Interviewer: This site on a KTSC domain-containing protein from Candidatus Berkelbacteria offers a strand edge that needs hydrogen-bond partners, set among both greasy and positively charged side chains. How does a 94-residue minibinder satisfy that mixture?

The target is MEETKQEVGERIRVLASFAPHKILIHFFNWRNRNYRVDTANLFHIEKSNNRSFYHFAVSAAGNDYQIVFNPTTLEWYLRDIVNR

The starting binder is QKYSHIEVDEATKAAREEGIKLFKDNGAKNIKVSKKDGKYRATGKMKDLGKLGLEPAVLEELAKEKAYLQYVDSASGKPPVPMNFKLLTEKEAQ

In silico complex, binder last:
């Protein structure tokens, strides 16, 4: 069975922690379901038109998630789910 | 557990109330609300916030790094109002 990618593009609720050199995602809620995060890695900072978007690879409940954070607007969204 | 309390930073009344509810629903006890210098402060004692991914070991590490916690509801359809949290020892919460 091949790895699949589900595009989502939905805004979510996120509990995160911010330290000088580290951002961690602890928990997110998507479609009223709670996901406790096992690991979260900031792997890419996208910069365009004076905006920055932080891209996280997140593991929770046996799946991988791509979560994006806009630090200017404080908006979090679930971009993709990678099913294995 | 050295860090046994959490404080909700006072941005707005709505953010304070949502922060209190979040922690109450997840096990915070002895929630106290006070007003000092024209600002509201809400603190509560916590034992285990595992449902929020904040197990005791995680809380200890966050405190070492001087991290702050932030909860954001981006799904509300309104511009997000962040709810910020500080970790406190029992002494700091007095």
């Amino acid at each position: 069975m091949e790895e699949t990618k589900q595009e989502v593009g939905e805004r979510i609720r996120v509990l995160a922690s911010f330290a000088p050199h580290k951002i961690l995602i602890h928990f997110f809620n998507w479609r009223n379901r709670n996901y406790r995060v096992d690991t979260a890695n900031l792997f890419h900072i996208e910069k365009s038109n004076n905006r920055s978007f932080y891209h996280f690879a997140v593991s929770a409940a046996g799946n991988d998630y791509q979560i994006v954070f806009n630090p200017t607007t404080l908006e979090w969204y679930l971009r993709d789910i990678v099913n294995r | 557990q050295k860090y046994s309390h959490i404080e909700v930073d006072e941005a707005t009344k709505a953010a304070r109330e949502e922060g209190i509810k979040l922690f109450k629903d997840n096990g915070a006890k002895n929630i106290k609300v006070s007003k000092k210098d024209g600002k509201y402060r809400a603190t509560g004692k916590m034992k285990d916030l595992g449902k929020l991914g904040l197990e005791p070991a995680v809380l200890e590490e966050l405190a070492k790094e001087k991290a702050y916690l932030q909860y954001v509801d981006s799904a509300s359809g309104k511009p997000p109002v962040p709810m910020n949290f500080k970790l406190l020892t029992e002494k700091e919460a007095q």

Designer: Every structure here is modelled, and every outcome is a prediction drawn from that modelling rather than a measurement. The binder's fourth strand and the following loop pair with the target's edge: binder Y68, Q70, V72 and S74 make backbone hydrogen bonds to target F18, A16, V14 and I12, respectively. Binder E55, E65 and D73 form salt bridges with target R36, K22 and R13. Each variant mutates the best binder so far, the reference, and is compared with it.

Interviewer: What does D9E+Q70M do?

Designer: It is expected to enhance affinity greatly, and becomes the reference. M70 keeps the backbone bond to target A16 and the contact with F18, while its flexible, nonpolar side chain also reaches target L74. Elsewhere, binder N26 gains a hydrogen bond to target N34. E9, in the first strand, makes no lasting contact, so methionine is the likelier cause, though neither mutation is isolated.

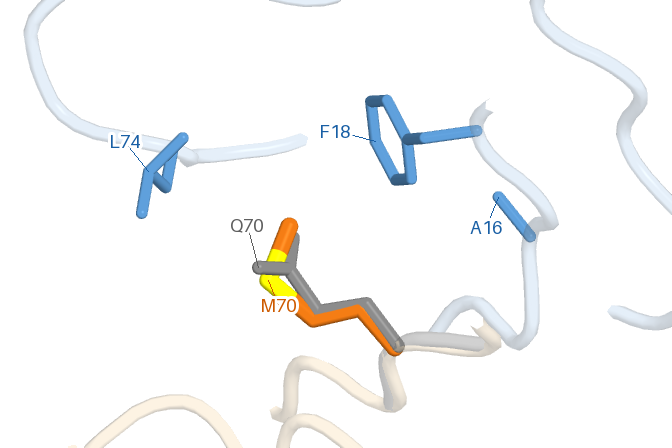
Q70M with target A16, F18 and L74, showing the old side chain in gray, the new in orange and target residues in blue. Only one of the repeated predictions is pictured each time, with dashes for its possible hydrogen bonds; the description keeps to bonds found in a majority of the models.

Interviewer: How about A67V+D73W?

Designer: That ranks far lower, with no reliable bound arrangement. In the reference, loop residue A67 rests against target A19, and D73 pairs with target R13. Tryptophan trades that negative charge for bulk, a plausible cost.

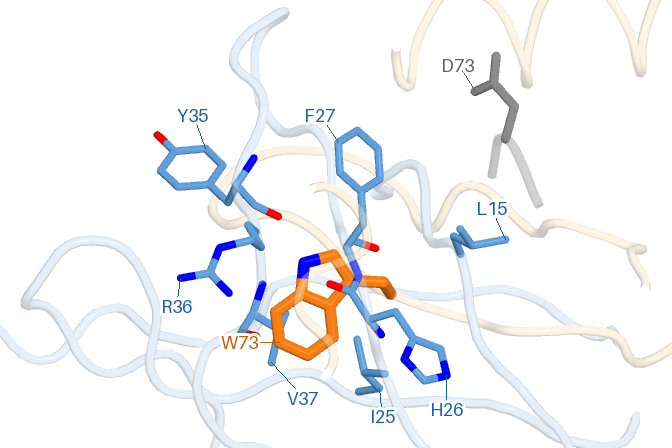
D73W overlaid on the reference pose, with target L15, H26, F27 and R36.

Interviewer: And Y68K+D73Y?

Designer: Computed binding goes down sharply. K68 keeps its backbone bond to target F18 but loses the packing that tyrosine supplies. Y73 still lies against target R13, without the salt bridge. Either loss could matter.

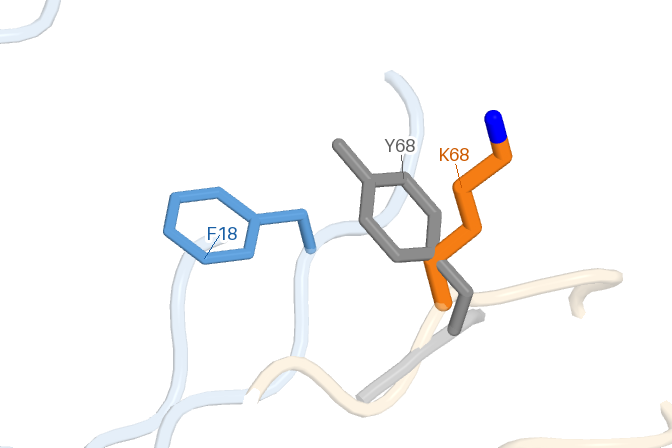
Y68K beside target F18.

Interviewer: What happens with A67D+S74W?

Designer: The pair is predicted to be very damaging, and the binder's placement becomes uncertain. The small S74 normally hydrogen-bonds to the backbone of target I12 and W76, where tryptophan may not fit. Aspartate would also bring charge beside the target's nonpolar A19.

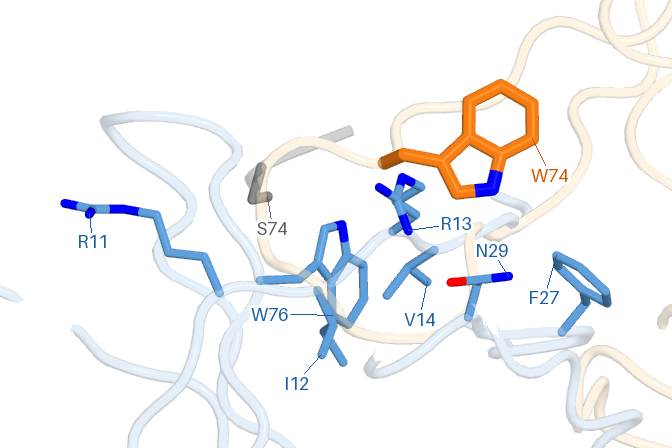
S74W overlaid on the reference pose, with target R11, I12, R13 and W76.

Interviewer: What about G53I+V72L?

Designer: It ranks much lower, without a trustworthy docking. G53 is a loop glycine at the interface's fringe, and V72 sits against target W76. Isoleucine may restrict the loop, or the longer leucine may crowd the paired strands.

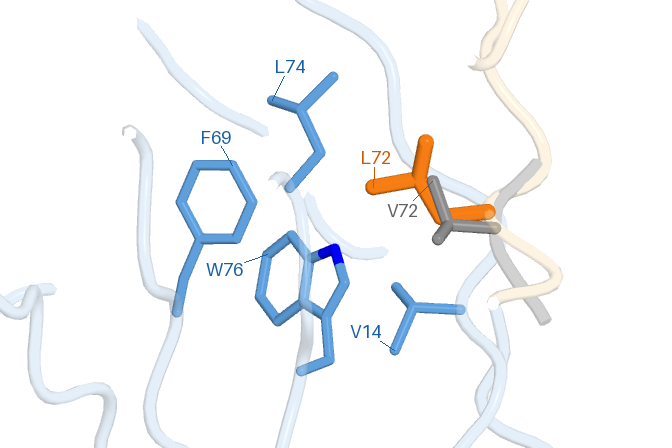
V72L with target V14, F69, L74 and W76.

Interviewer: How does L54R+Y71F+M83F fare?

Designer: The modelled interaction gets far weaker. Loop residue R54 gains hydrogen bonds, but leaves target L15 and brings positive charge close to target R36, which may outweigh them. F71 keeps tyrosine's contacts, while F83, in the fifth strand, loses a marginal touch on target L15.

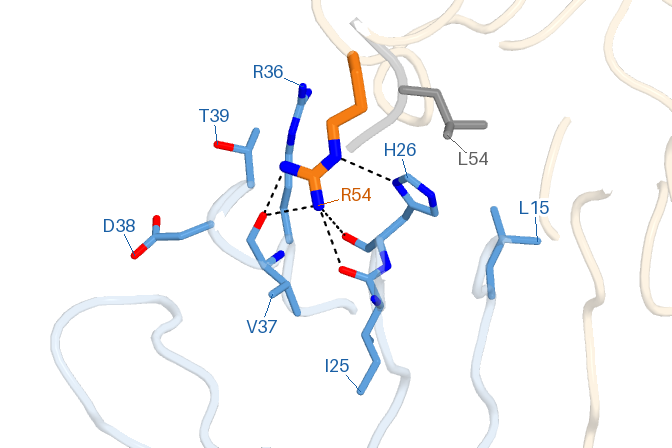
L54R with target L15, I25, H26, R36 and V37.

Interviewer: And G53N+L54Y+V72W?

Designer: This is expected to reduce affinity severely. No dependable complex emerges, so I can only infer that large rings fit poorly where L54 meets target L15 and H26, or where V72 meets target W76.

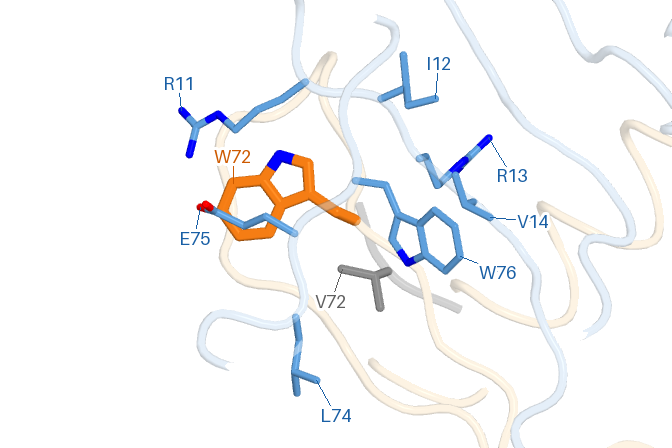
V72W with target I12, V14, L74 and W76.

Interviewer: What comes of Y68N+M83Q?

Designer: Computed binding drops a long way. Like lysine, N68 holds the backbone bond to target F18 but gives up the packing, suggesting that the aromatic ring is useful. Q83 has no persistent target partner.

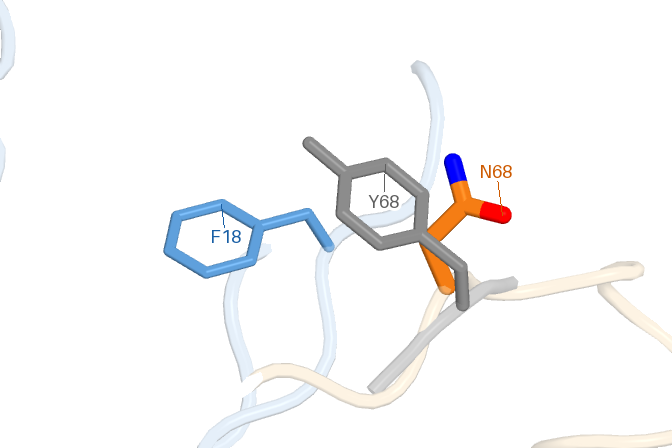
Y68N beside target F18.

Interviewer: What about G44L+A67S+A75V?

Designer: It is predicted to be advantageous, and all three mutations enter the reference. In the loop, A75 only grazes target R11 and I12, whereas the larger valine settles against both and R13. S67 loosens the contact with target A19, and L44, in the third strand, has no stable target contact. Valine's added surface is a reasonable explanation, but the credit cannot be separated.

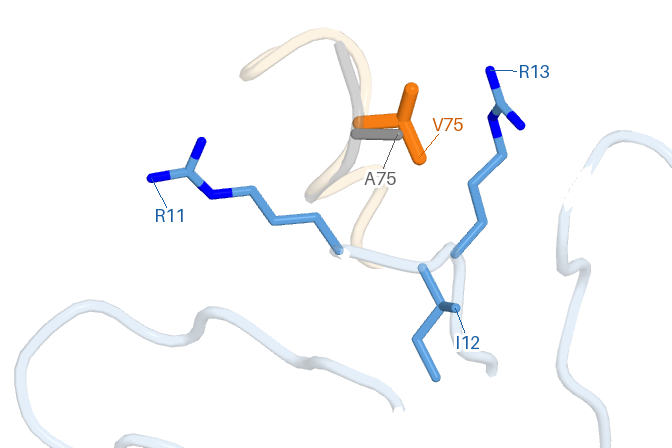
A75V with target R11, I12 and R13.

Interviewer: How does G50Q+L62F+D73Y compare?

Designer: It ranks far below the new reference. F62, in the second helix, spreads onto target F18, A19, K22 and L24 while leaving H26, and Q50 stays peripheral. But Y73 forfeits the salt bridge, and binder S74 loses its bonds to target I12. Broader packing apparently cannot compensate.

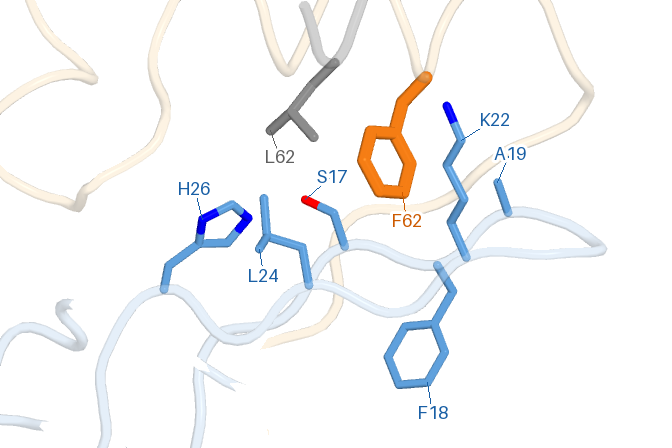
L62F with target S17, F18, A19, K22, L24 and H26.

Interviewer: And V8L+S67A+K91E?

Designer: The modelled interaction becomes much weaker. A67 regains target A19, neither L8 nor E91 engages the target, and binder L62 slips off target H26. These contacts don't explain so large a fall.

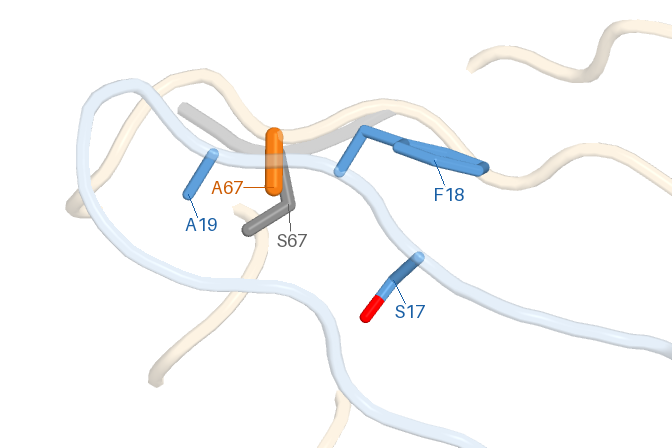
S67A with target S17, F18 and A19.

Interviewer: What does L22K+S74W+V75Q do?

Designer: It is predicted to be highly damaging, leaving the binding geometry unresolved. Binder L22, in the first helix, normally touches target L15, an unpromising neighbor for a charge. The loop also loses its small serine and nonpolar valine, so several causes are possible.

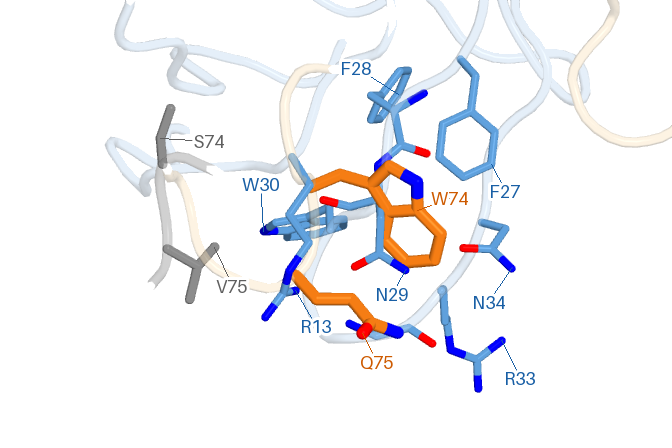
S74W+V75Q overlaid on the reference pose, with target R13, F27, N29 and W30.

Interviewer: What about Y71R+P80N?

Designer: Computed binding goes down steeply. Y71 lies across target R13, V14 and L15, while arginine merely brushes the latter two, perhaps repelled by R13. Loop residue N80 also abandons proline's contact with target L74.

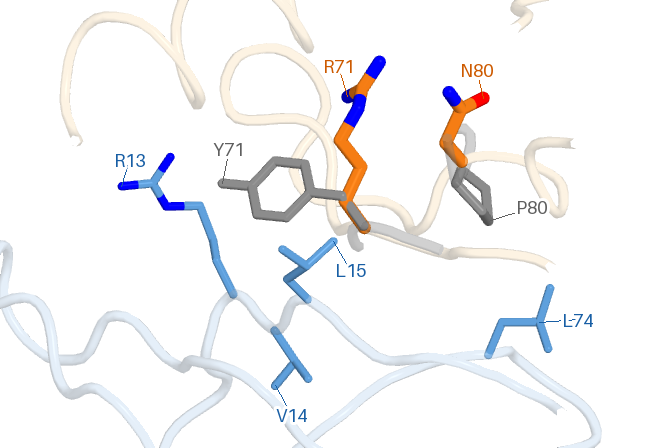
Y71R+P80N with target R13, V14, L15 and L74.

Interviewer: How about L52Q+D73F?

Designer: Expected affinity is greatly reduced, and the model settles on no convincing placement. Glutamine makes polar a loop position that covers target L15 and F27, and phenylalanine cannot balance the charge of target R13. Both could contribute.

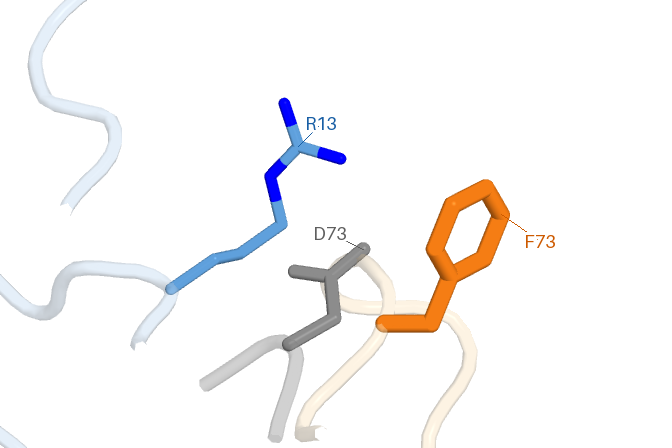
D73F beside target R13.

Interviewer: And L52M+Y68T+D73H?

Designer: That variant ranks much lower. M52 retains target F27 but loses L15, T68 keeps only the backbone bond to target F18, and H73 disengages from target R13. Each mutation thins the interface, so none can be singled out.

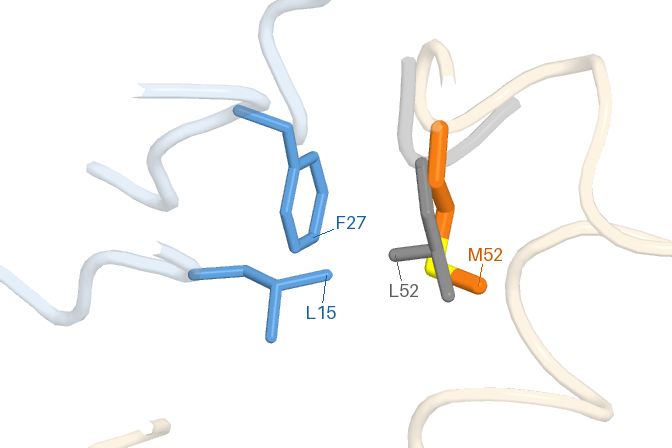
L52M with target L15 and F27.

Interviewer: What happens with E55Q+L69N+M70L?

Designer: Predicted binding falls heavily, and the complex is too uncertain to read. The mutations remove the charge that pairs with target R36, the leucine against target S17, and the methionine spanning target F18 and L74.

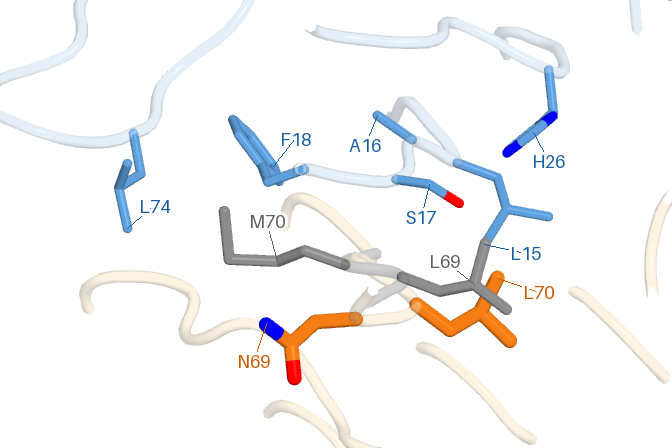
L69N+M70L with target A16, S17, F18 and L74.

Interviewer: What about M70L+P80M?

Designer: The modelled interaction weakens greatly. M80 preserves proline's contact with target L74, but binder L70 no longer reaches that residue, though it still meets target F18. Methionine's longer, unbranched chain may suit position 70, and proline's stiffness may help its loop.

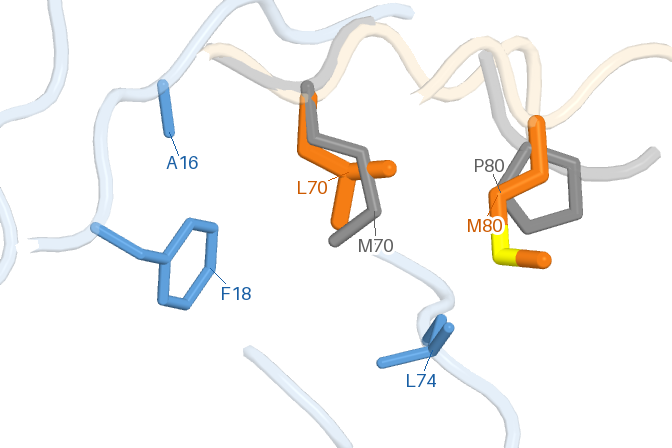
M70L+P80M with target A16, F18 and L74.

Interviewer: How does Y71F+D73E fare?

Designer: It is expected to reduce affinity sharply. F71 keeps its packing and E73 keeps the salt bridge to target R13, yet binder S74 loses its hydrogen bonds to target I12. Glutamate's extra length may displace the loop, although the missing tyrosine hydroxyl could also matter.

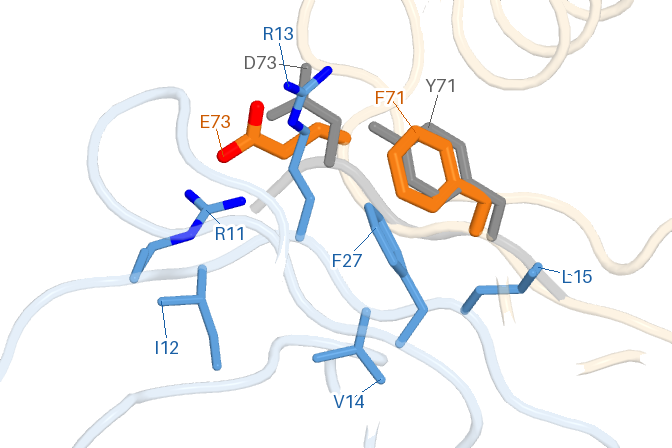
Y71F+D73E with target I12, R13, V14 and L15.

Interviewer: And K51W+Y68L+S74Y?

Designer: It ranks far lower, with no credible bound structure. Loop residue K51 only skims target F27 and R36 in the reference. Likelier problems are losing the ring against target F18 and, again, putting an aromatic in serine's place.

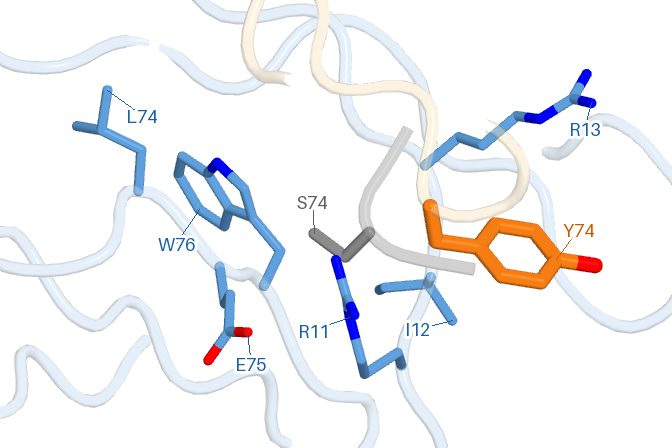
S74Y with target R11, I12, E75 and W76.

Interviewer: Which design comes out best overall?

Designer: The one carrying D9E+G44L+A67S+Q70M+A75V, which ranks far above the start and has a confidently predicted interface.

Its sequence is QKYSHIEVEEATKAAREEGIKLFKDNGAKNIKVSKKDGKYRATLKMKDLGKLGLEPAVLEELAKEKSYLMYVDSVSGKPPVPMNFKLLTEKEAQ

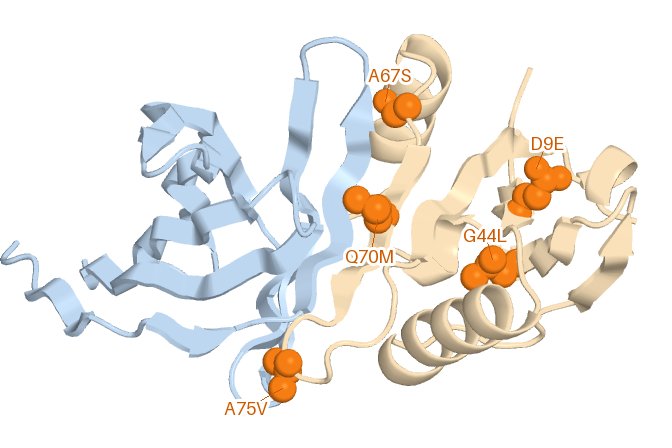
The final complex, with the target pale blue, the binder pale orange and side chains that differ from the start as orange spheres.

Interviewer: So what does this target want from a binder?

Designer: The predictions favor a strand paired along target I12 to F18, with closely fitted side chains. That means an aromatic at binder 68 against target F18, methionine at 70 reaching target L74, tyrosine at 71 across target R13 to L15, and compact valine at 72 against target W76. They also favor aspartate at 73 for target R13, a small hydrogen-bonding serine at 74, and valine at 75.

Around that strand, binder leucines 22, 52 and 54 cover target L15, binder P80 meets target L74, and binder E55 and E65 pair with target R36 and K22. The predictions argue against bulk at binder 72 to 74, positive charge near the target's arginines, and polar replacements for nonpolar contacts. Because every variant combines mutations, these preferences remain inferences about individual positions.